# Recognizing a Mixed Greasy and Charged Surface: A Helical Minibinder on a Uma2 Family Endonuclease

The target is a Uma2 family endonuclease from Pseudonocardiaceae, possibly shown here as a single domain. The site poses a mixed chemical problem. Nonpolar side chains, among them Leu50, Leu53, Leu54, Ile134, Phe138 and Phe139, offer greasy surface to cover, but charged ones lie among them: Arg49, Asp56, Glu61, Asp140, Glu142, Arg145 and Arg147. A binder must bury the first group without leaving the second poorly matched.

Target sequence: MTTARRLDGYTLDDWESLEPAEGHRVELVDGRFVVNAAPSVRRRRVADRLCRLLDDAVAPEGMEALTAVGVRIREGLAYIPDVVVATERVETTSVDVDTVALVAEVVSPSTKKTDRLEKPAAFAAAGVPACGTIVEQFFDEEYSRLRSGEGQAAGVRQVVSGVGRS

The starting point was an 88-residue helical minibinder. Its helix 1 ran across the target's Phe138, Phe139, Glu142 and Tyr143, while its helix 2 lay against Ala57 and Glu61.

Starting binder sequence: SEEELRLLAESQIALEVVLRGVLDVGRKEGSAEQEFRIIMNIIEKIAKLSPEGREMYERAKEAAEKVPPEEALRRARELLFEVRRRLA

Predicted complex (target, then binder):
């Protein structure tokens, strides 16, 4: 970062002008840049599969599902969810939250509590109708469930954390 | 194999997110007809993995054309859950 720290924090324009190191994602949280490592192969695989299923469903309706698209939520706040469903075709590296119908985040045991709770809450507060979180550790629980043939997937409860509760 | 079961678990979790997310996506764009079409597109991709699933989809699509949009949507949601059970 060559830009001097601003008194009131970094802007969305500052964030969009970044050229982060390969393999890193930079989010803007209350005017501060937050640097994250690239997601694991498992996280990417789940996100890619989810994105494909969603895009197949929404593309005939003129919408689009994409992975790792930045979402501009408000001044000083932008996240890069693992999956986004946009209400129109995306031609840029980021989109306004007003054009987002769904976000999904695949998290690992190392993902901080704030990321698992605050990100879905921020999207729900911004009017995104569907917010979901998948926790990687529930894959072992889902595997056990599939072997037994009983119950519901543990990850399903994470999907509805923001539904109707905004 | 162990890896195959883990891939199936990943697929099932992704499907559950799709099932929940599809139910809400239509609210942003605002009609029962659009939500119905989105749900049926998901069902089409999943149910057609077998000849039985294909028949279920086609019968449900035909039957839905004969009822009001809200009833069609209710039936599509029910079919989506039935398809989910068959994948488990």
């Amino acid at each position: 970062m060559t830009t001097a720290r601003r008194l009131d924090g970094y802007t969305l324009d500052d964030w969009e002008s970044l050229e982060p190191a390969e393999g890193h994602r930079v989010e803007l949280v209350d005017g501060r840049f937050v640097v994250n490592a690239a997601p694991s192969v498992r996280r990417r695989r789940v996100a890619d599969r989810l994105c494909r299923l969603l895009d197949d469903a929404v593309a005939p309706e003129g919408m689009e599902a994409l992975t790792a698209v930045g979402v501009r939520i408000r001044e000083g706040l932008a996240y890069i969810p693992d999956v986004v469903v946009a209400t129109e075709r995306v031609e840029t590296t980021s989109v306004d939250v007003d054009t987002v119908a769904l976000v999904a985040e695949v998290v690992s045991p190392s993902t901080k509590k704030t990321d698992r709770l605050e990100k879905p809450a921020a999207f729900a507060a911004a009017g995104v109708p569907a917010c979901g979180t998948i926790v990687e550790q529930f894959f072992d629980e889902e595997y056990s469930r599939l072997r037994s043939g009983e119950g519901q997937a543990a990850g399903v409860r994470q999907v509805v954390s923001g539904v109707g509760r905004s | 194999s162990e890896e195959e079961l883990r891939l199936l678990a990943e697929s099932q979790i992704a499907l559950e997110v799709v099932l929940r997310g599809v139910l809400d996506v239509g609210r942003k764009e605002g009609s029962a007809e659009q939500e119905f079409r989105i749900i049926m597109n998901i069902i089409e991709k999943i149910a057609k993995l077998s000849p039985e699933g294909r028949e279920m989809y086609e019968r449900a699509k035909e039957a839905a054309e004969k009822v009001p949009p809200e009833e069609a949507l209710r039936r599509a949601r029910e079919l989506l859950f039935e398809v989910r059970r068959r994948l488990a």

Nothing here was tested at the bench: the structures and the outcomes alike are a model's computations. Each variant was compared with the running best, which at first was the starting design.

## Leu7Arg

The first variant carried one substitution in helix 1, Leu7Arg. It ranked worse, so the starting design remained the running best. Leu7 had made no steady contact with the target, and the model could not place the variant with confidence. The contacts therefore do not explain the predicted loss. One possibility is that a charged side chain suited the surroundings of this nonpolar residue poorly.

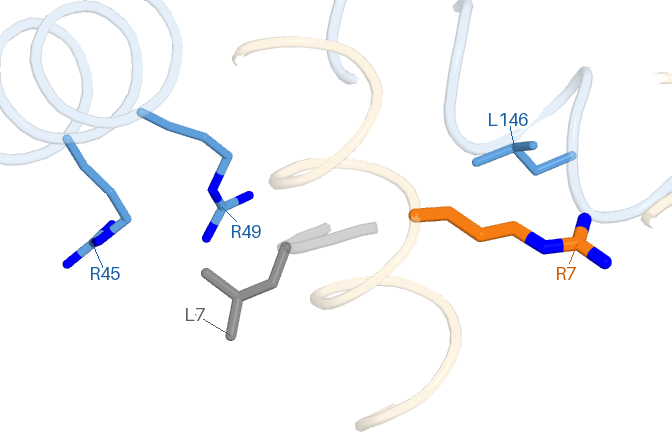
Leu7Arg, with the variant laid onto the earlier design's pose; the old side chain is gray, the new one orange, and the target's residues, Arg45, Arg49 and Leu146, blue. Only one of the repeated predictions is pictured each time, with dashes for its possible hydrogen bonds; the description keeps to bonds found in a majority of the models.

## Glu10Leu and Ile38Phe

This variant paired Glu10Leu in helix 1 with Ile38Phe in helix 2. It underperformed the running best in silico and was set aside. Before the change, Glu10 lay against the target's Phe139, and Ile38 against Ala57 and Glu61. No reliable pose emerged for the variant, so the new contacts are unknown. Since the two substitutions came together, the predicted loss cannot be assigned to either.

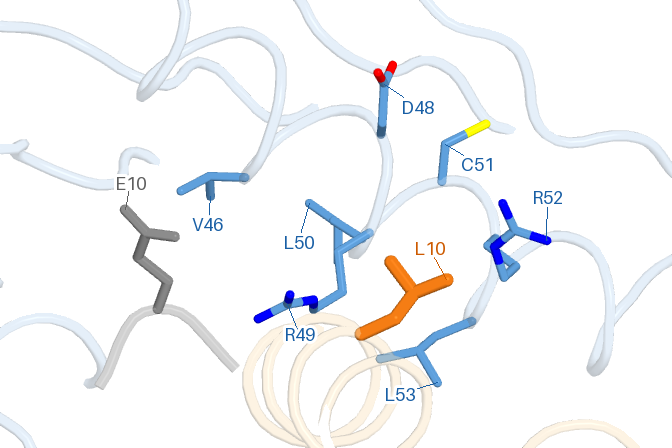
Glu10Leu, with the variant laid onto the earlier design's pose, near target residues including Arg49, Leu50 and Leu53.

## Glu29Leu and Asn41Arg

Here Glu29Leu, in a loop, was combined with Asn41Arg in helix 2. The variant ranked better and became the running best. Residue 29 exchanged a contact with the target's Thr87 for one with Met63. Asn41 had hydrogen-bonded to the backbone of Ala57; Arg41 kept that bond, reached Pro60 and added a salt bridge with Glu61. The pose also shifted, bringing Ile38 against Val58. The new charge pairing probably helped, though the pair was never separated.

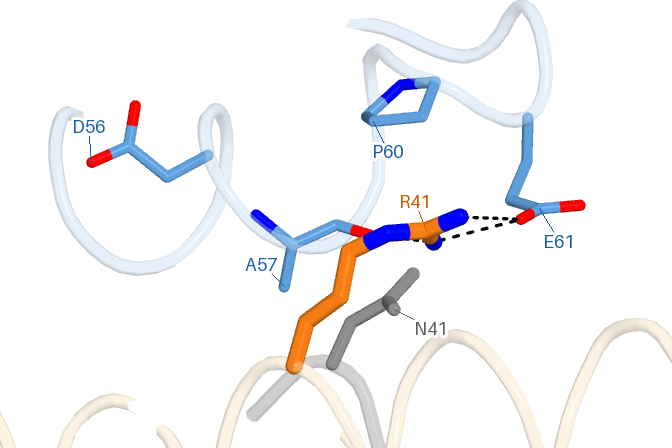
Asn41Arg beside the target's Asp56, Ala57, Pro60 and Glu61.

## Val22Tyr

A single substitution in helix 1, Val22Tyr, brought a predicted gain, and the variant was carried forward as the running best. The contacts give little reason for it. Neither Val22 nor Tyr22 touched the target steadily. As the pose shifted, the binder's Leu29 moved from Met63 to Ala101, and Val18 lost its contact with Leu54. Any benefit from the larger aromatic side chain must have been indirect, and its route is unclear.

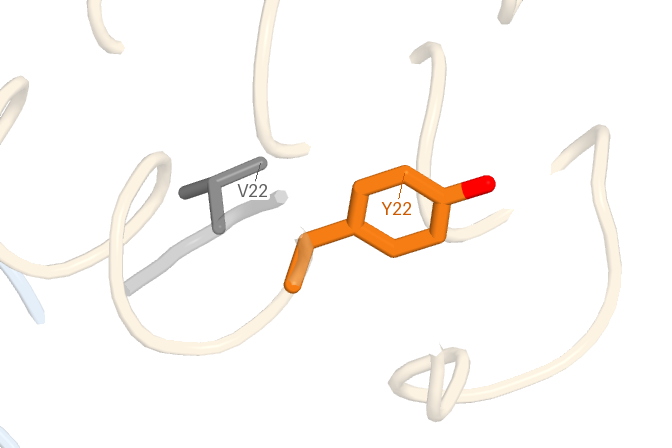
Val22Tyr, with the old binder laid onto the new pose; no target residue is close enough to be drawn.

## Asp24Asn

Asp24Asn, also in helix 1, removed a negative charge while barely altering the side chain's size. Predicted binding was essentially unchanged, and the running best stayed in place. Asp24 had no steady partner on the target, whereas Asn24 rested against Pro129 after a shift in pose. A lone contact between a polar side chain and a proline may simply have been worth little.

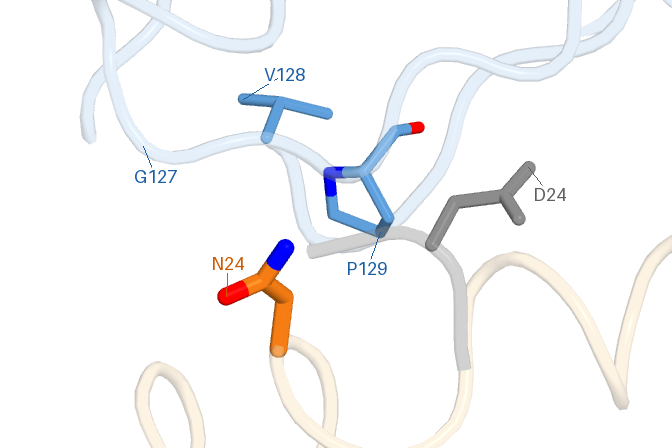
Asp24Asn, with the old binder laid onto the new pose, near the target's Gly127, Val128 and Pro129.

## Gln12Leu

Gln12Leu replaced a polar side chain in helix 1 with a nonpolar one of similar size. The variant ranked far worse and was not kept. Gln12 had made no steady contact with the target, and the variant gave no trustworthy pose. The size of the predicted loss is clear, but its cause is not visible in the contacts.

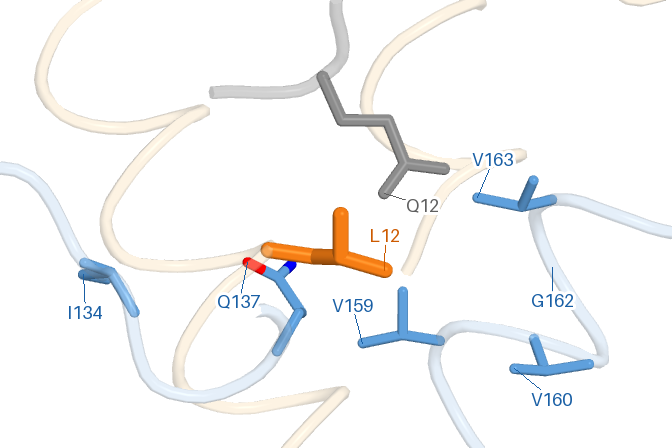
Gln12Leu, with the variant laid onto the earlier design's pose, near target residues including Ile134, Gln137 and Val159.

## Ala14Arg and Leu87Ile

Two positions changed at once: Ala14Arg in helix 1 and Leu87Ile in helix 4. Together they produced a large predicted loss, leaving the running best as it was. Ala14 had packed against the target's Leu53, while Leu87 only grazed Val163. The variant could not be placed confidently. A long, charged arginine would be expected to fit poorly where a small alanine met a leucine, but the share of each substitution remains unknown.

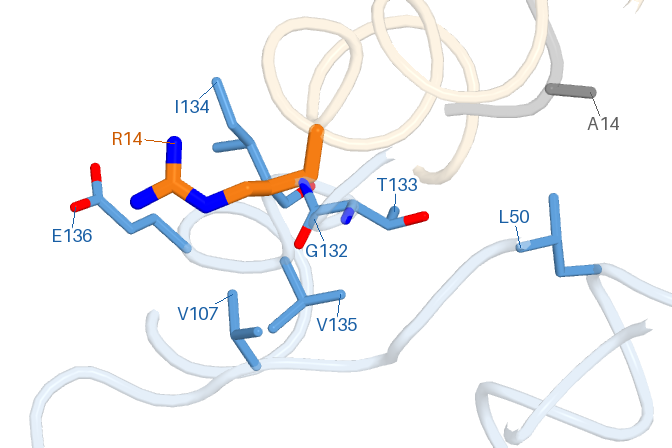
Ala14Arg, with the variant laid onto the earlier design's pose, near target residues including Leu50, Thr133 and Ile134.

## Ile13Val and Glu35Phe

This variant joined Ile13Val in helix 1 to Glu35Phe in helix 2. It ranked far better and became the running best. Ile13 had only grazed Ile134 on the target; the slightly smaller Val13 packed against Ile134, Phe138, Phe139 and Glu142. Glu35 had no steady partner, whereas Phe35 covered Ala101, Pro129 and Ala130. The shifted pose also let Arg6 form a salt bridge with Asp140 and Arg20 hydrogen-bond to the backbone of Thr133, while Val17 lost Leu50. Broader nonpolar contact plausibly drove the predicted gain, but the two substitutions were not tried apart.

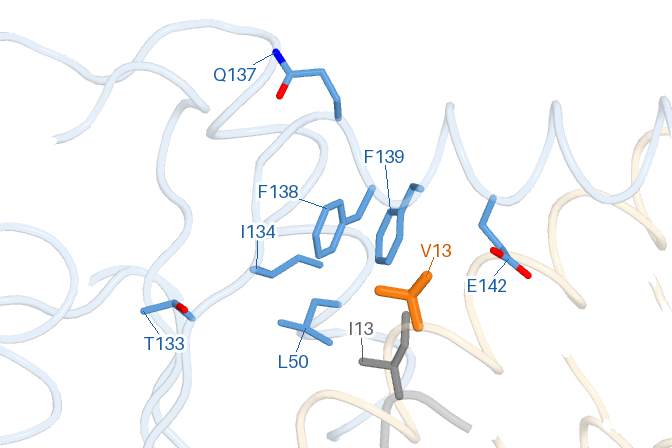
Ile13Val among target residues including Ile134, Phe138, Phe139 and Glu142.

## Arg41Gln and Arg84Tyr

Both substitutions removed a positive charge: Arg41Gln in helix 2 and Arg84Tyr in helix 4. The variant ranked far worse, and the running best was retained. Arg41 had bridged to the target's Glu61 and hydrogen-bonded to the backbone of Ala57; Gln41 kept only packing on Ala57. Arg84 had paired with Glu142, while Tyr84 hydrogen-bonded to Glu142 and packed on Val156. The salt bridge between Arg6 and Asp140 disappeared as well. Lost charge pairing is a likely contributor, though neither substitution can be blamed alone.

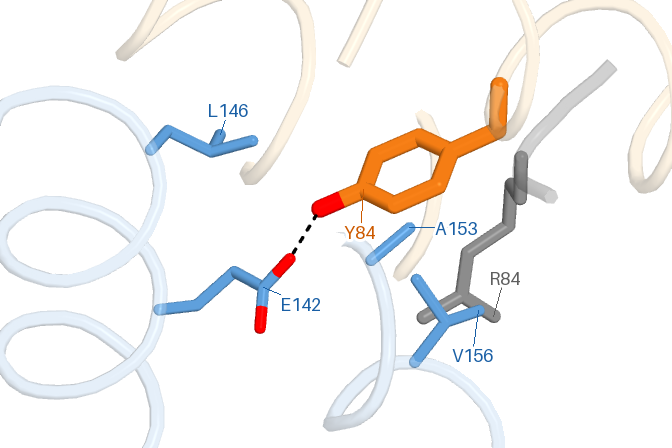
Arg84Tyr, with the old binder laid onto the new pose, near the target's Glu142, Leu146, Ala153 and Val156.

## Glu10Gly and Val13Ile

In helix 1, Glu10Gly was combined with Val13Ile, which restored the starting residue at position 13. Predicted binding was greatly reduced, and neither substitution was adopted. In the running best, Glu10 formed a salt bridge with the target's Arg49 and packed on Phe139, while Val13 touched Ile134, Phe138, Phe139 and Glu142. Glycine has no side chain to keep the Glu10 contacts, which may explain part of the loss. With no confident pose, the effect of isoleucine remains unresolved.

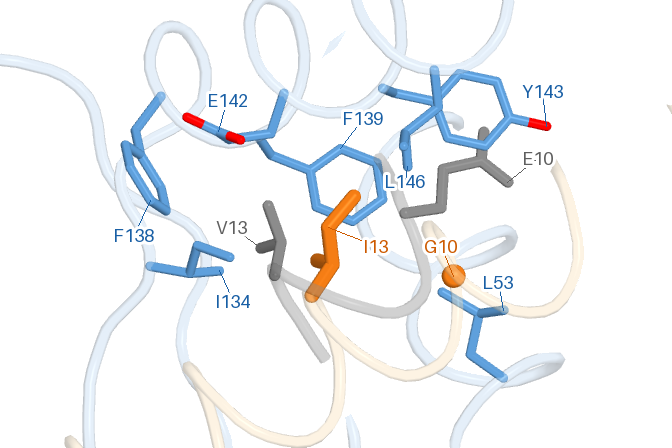
Glu10Gly and Val13Ile near target residues including Ile134, Phe138, Phe139 and Glu142.

## Leu8Ile and Ile38Tyr

Leu8Ile in helix 1 was tried alongside Ile38Tyr in helix 2. The variant fell far below the running best in the predicted ranking and was dropped. Leu8 had packed on the target's Leu146, and Ile38 on Val58 and Glu61. The model offered no dependable pose. Tyrosine's larger, partly polar side chain may have suited the space beside Val58 less well, but the accompanying change at Leu8 leaves this open.

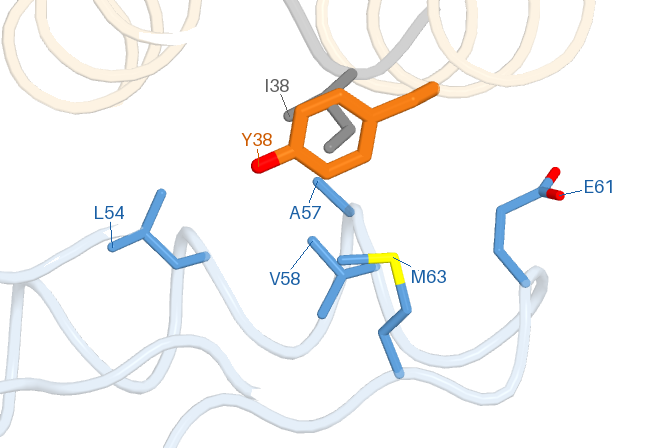
Ile38Tyr near the target's Leu54, Ala57, Val58, Glu61 and Met63.

## Glu10Ile

Glu10Ile stood alone, so its effect could be read directly. It ranked far worse, and Glu10 was kept. Ile10 packed on the target's Arg49, Leu50 and Phe139, touching more nonpolar surface than before, but it could not maintain the salt bridge with Arg49. The shifted pose also lost the pairing of Arg6 with Asp140 and the contact of Val18 with Leu102. Extra greasy contact apparently did not repay the lost charge pairing.

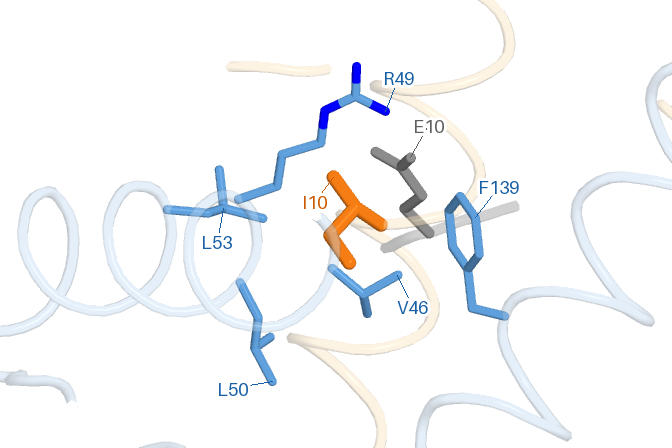
Glu10Ile near the target's Val46, Arg49, Leu50, Leu53 and Phe139.

## Ala9Arg

Ala9Arg put a long, positively charged side chain in the middle of helix 1's contact surface. The variant was a large predicted loss and went no further. Ala9 had packed on the target's Glu142 and Tyr143; Arg9 merely brushed Glu142. Leu5 lost its contacts with Tyr143 and Arg147, and Arg6 lost its salt bridge with Asp140. The bulk of arginine probably outweighed any attraction to Glu142.

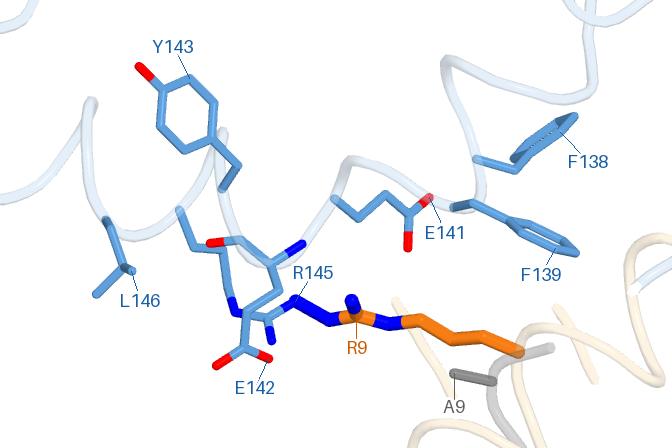
Ala9Arg near target residues including Phe139, Glu142, Tyr143 and Arg145.

## Arg84Glu

Arg84Glu reversed the charge at a single position in helix 4. The variant ranked worse, and the running best stood. Arg84 had formed a salt bridge with the target's Glu142, and its backbone had hydrogen-bonded to Arg145, although its own positive charge lay close to that residue's. Glu84 had no steady contact at all, and Arg20 lost its hydrogen bond to the backbone of Thr133. Repulsion between Glu84 and Glu142 is a plausible reason.

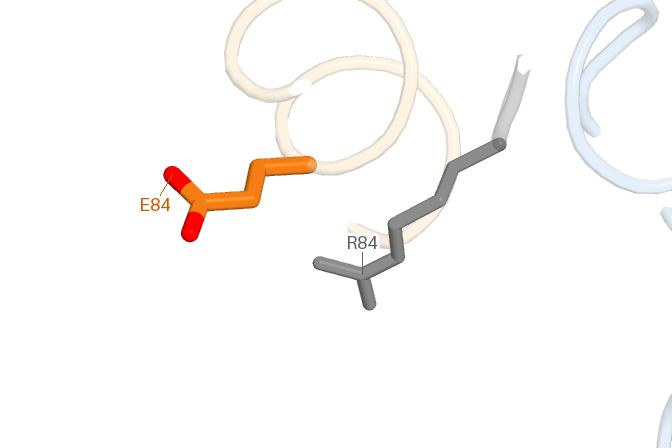
Arg84Glu, with the old binder laid onto the new pose; no target residue is close enough to be drawn.

## Gln12Lys and Ile38Asn

The variant combined Gln12Lys in helix 1 with Ile38Asn in helix 2. It underperformed by a wide margin in silico and was rejected. Gln12 had lightly touched the target's Glu142, Arg145 and Leu146, and Ile38 had packed on Val58 and Glu61. No confident pose was obtained. Asparagine offers less nonpolar surface to Val58, which may have contributed, but the lysine could have mattered too.

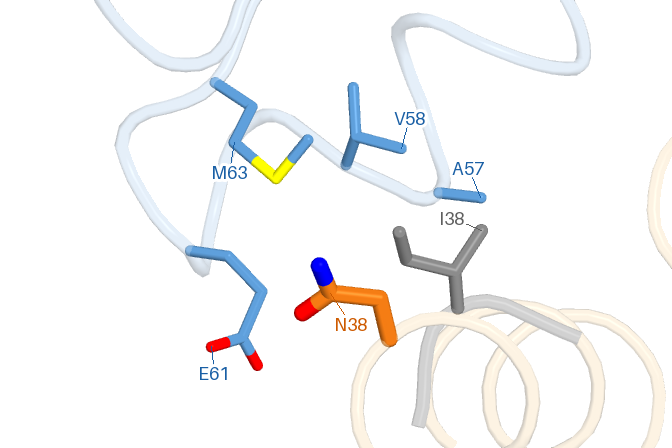
Ile38Asn near the target's Ala57, Val58, Glu61 and Met63.

## The final design

The best design overall was the variant that introduced Ile13Val and Glu35Phe, which also carried Val22Tyr, Glu29Leu and Asn41Arg from earlier rounds. It ranked far better than the starting design, with a confidently predicted interface.

Final binder sequence: SEEELRLLAESQVALEVVLRGYLDVGRKLGSAEQFFRIIMRIIEKIAKLSPEGREMYERAKEAAEKVPPEEALRRARELLFEVRRRLA

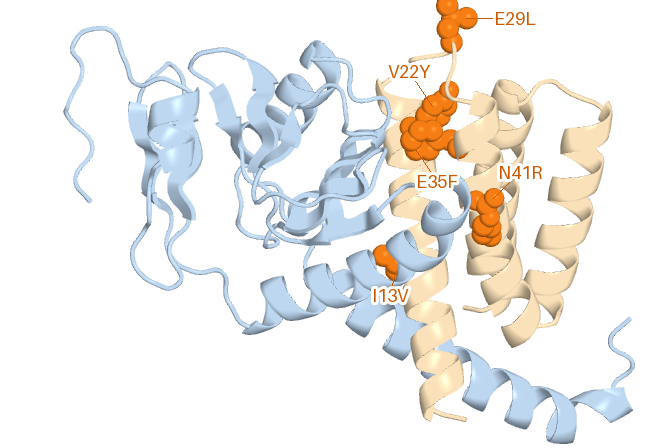
The whole final complex, with the target pale blue, the binder pale orange, and the side chains that differ from the start shown as orange spheres.

## What this target wants from a binder

The predictions favor a binder that covers the greasy surface while answering each nearby charge. In helix 1, Val13 meets Ile134, Phe138 and Phe139, and in helix 2, Phe35 covers Ala101, Pro129 and Ala130. These two arrived together, so their separate worth is unknown. Tyr22 was favored on its own, and it packs on Pro129 in the final model.

Charge matters as much as grease. Position 10 calls for a negative side chain facing Arg49: isoleucine alone was strongly disfavored, and variants with leucine or glycine there also ranked lower, alongside other changes. Position 84 favors arginine opposite Glu142, since glutamate alone was worse. Arg41, with Arg37, answers Glu61, although every test of position 41 included a second substitution.

Position 9 should stay small, and position 14 probably should too, though arginine there was tried only with another change. Ile38 looks well suited to Val58, yet phenylalanine, tyrosine and asparagine were each tested only in pairs. Leu7 and Gln12 are best left alone for reasons the contacts do not reveal. Above all, the predictions advise against bulky charge in tight nonpolar contacts, and against trading a salt bridge for a little more greasy surface.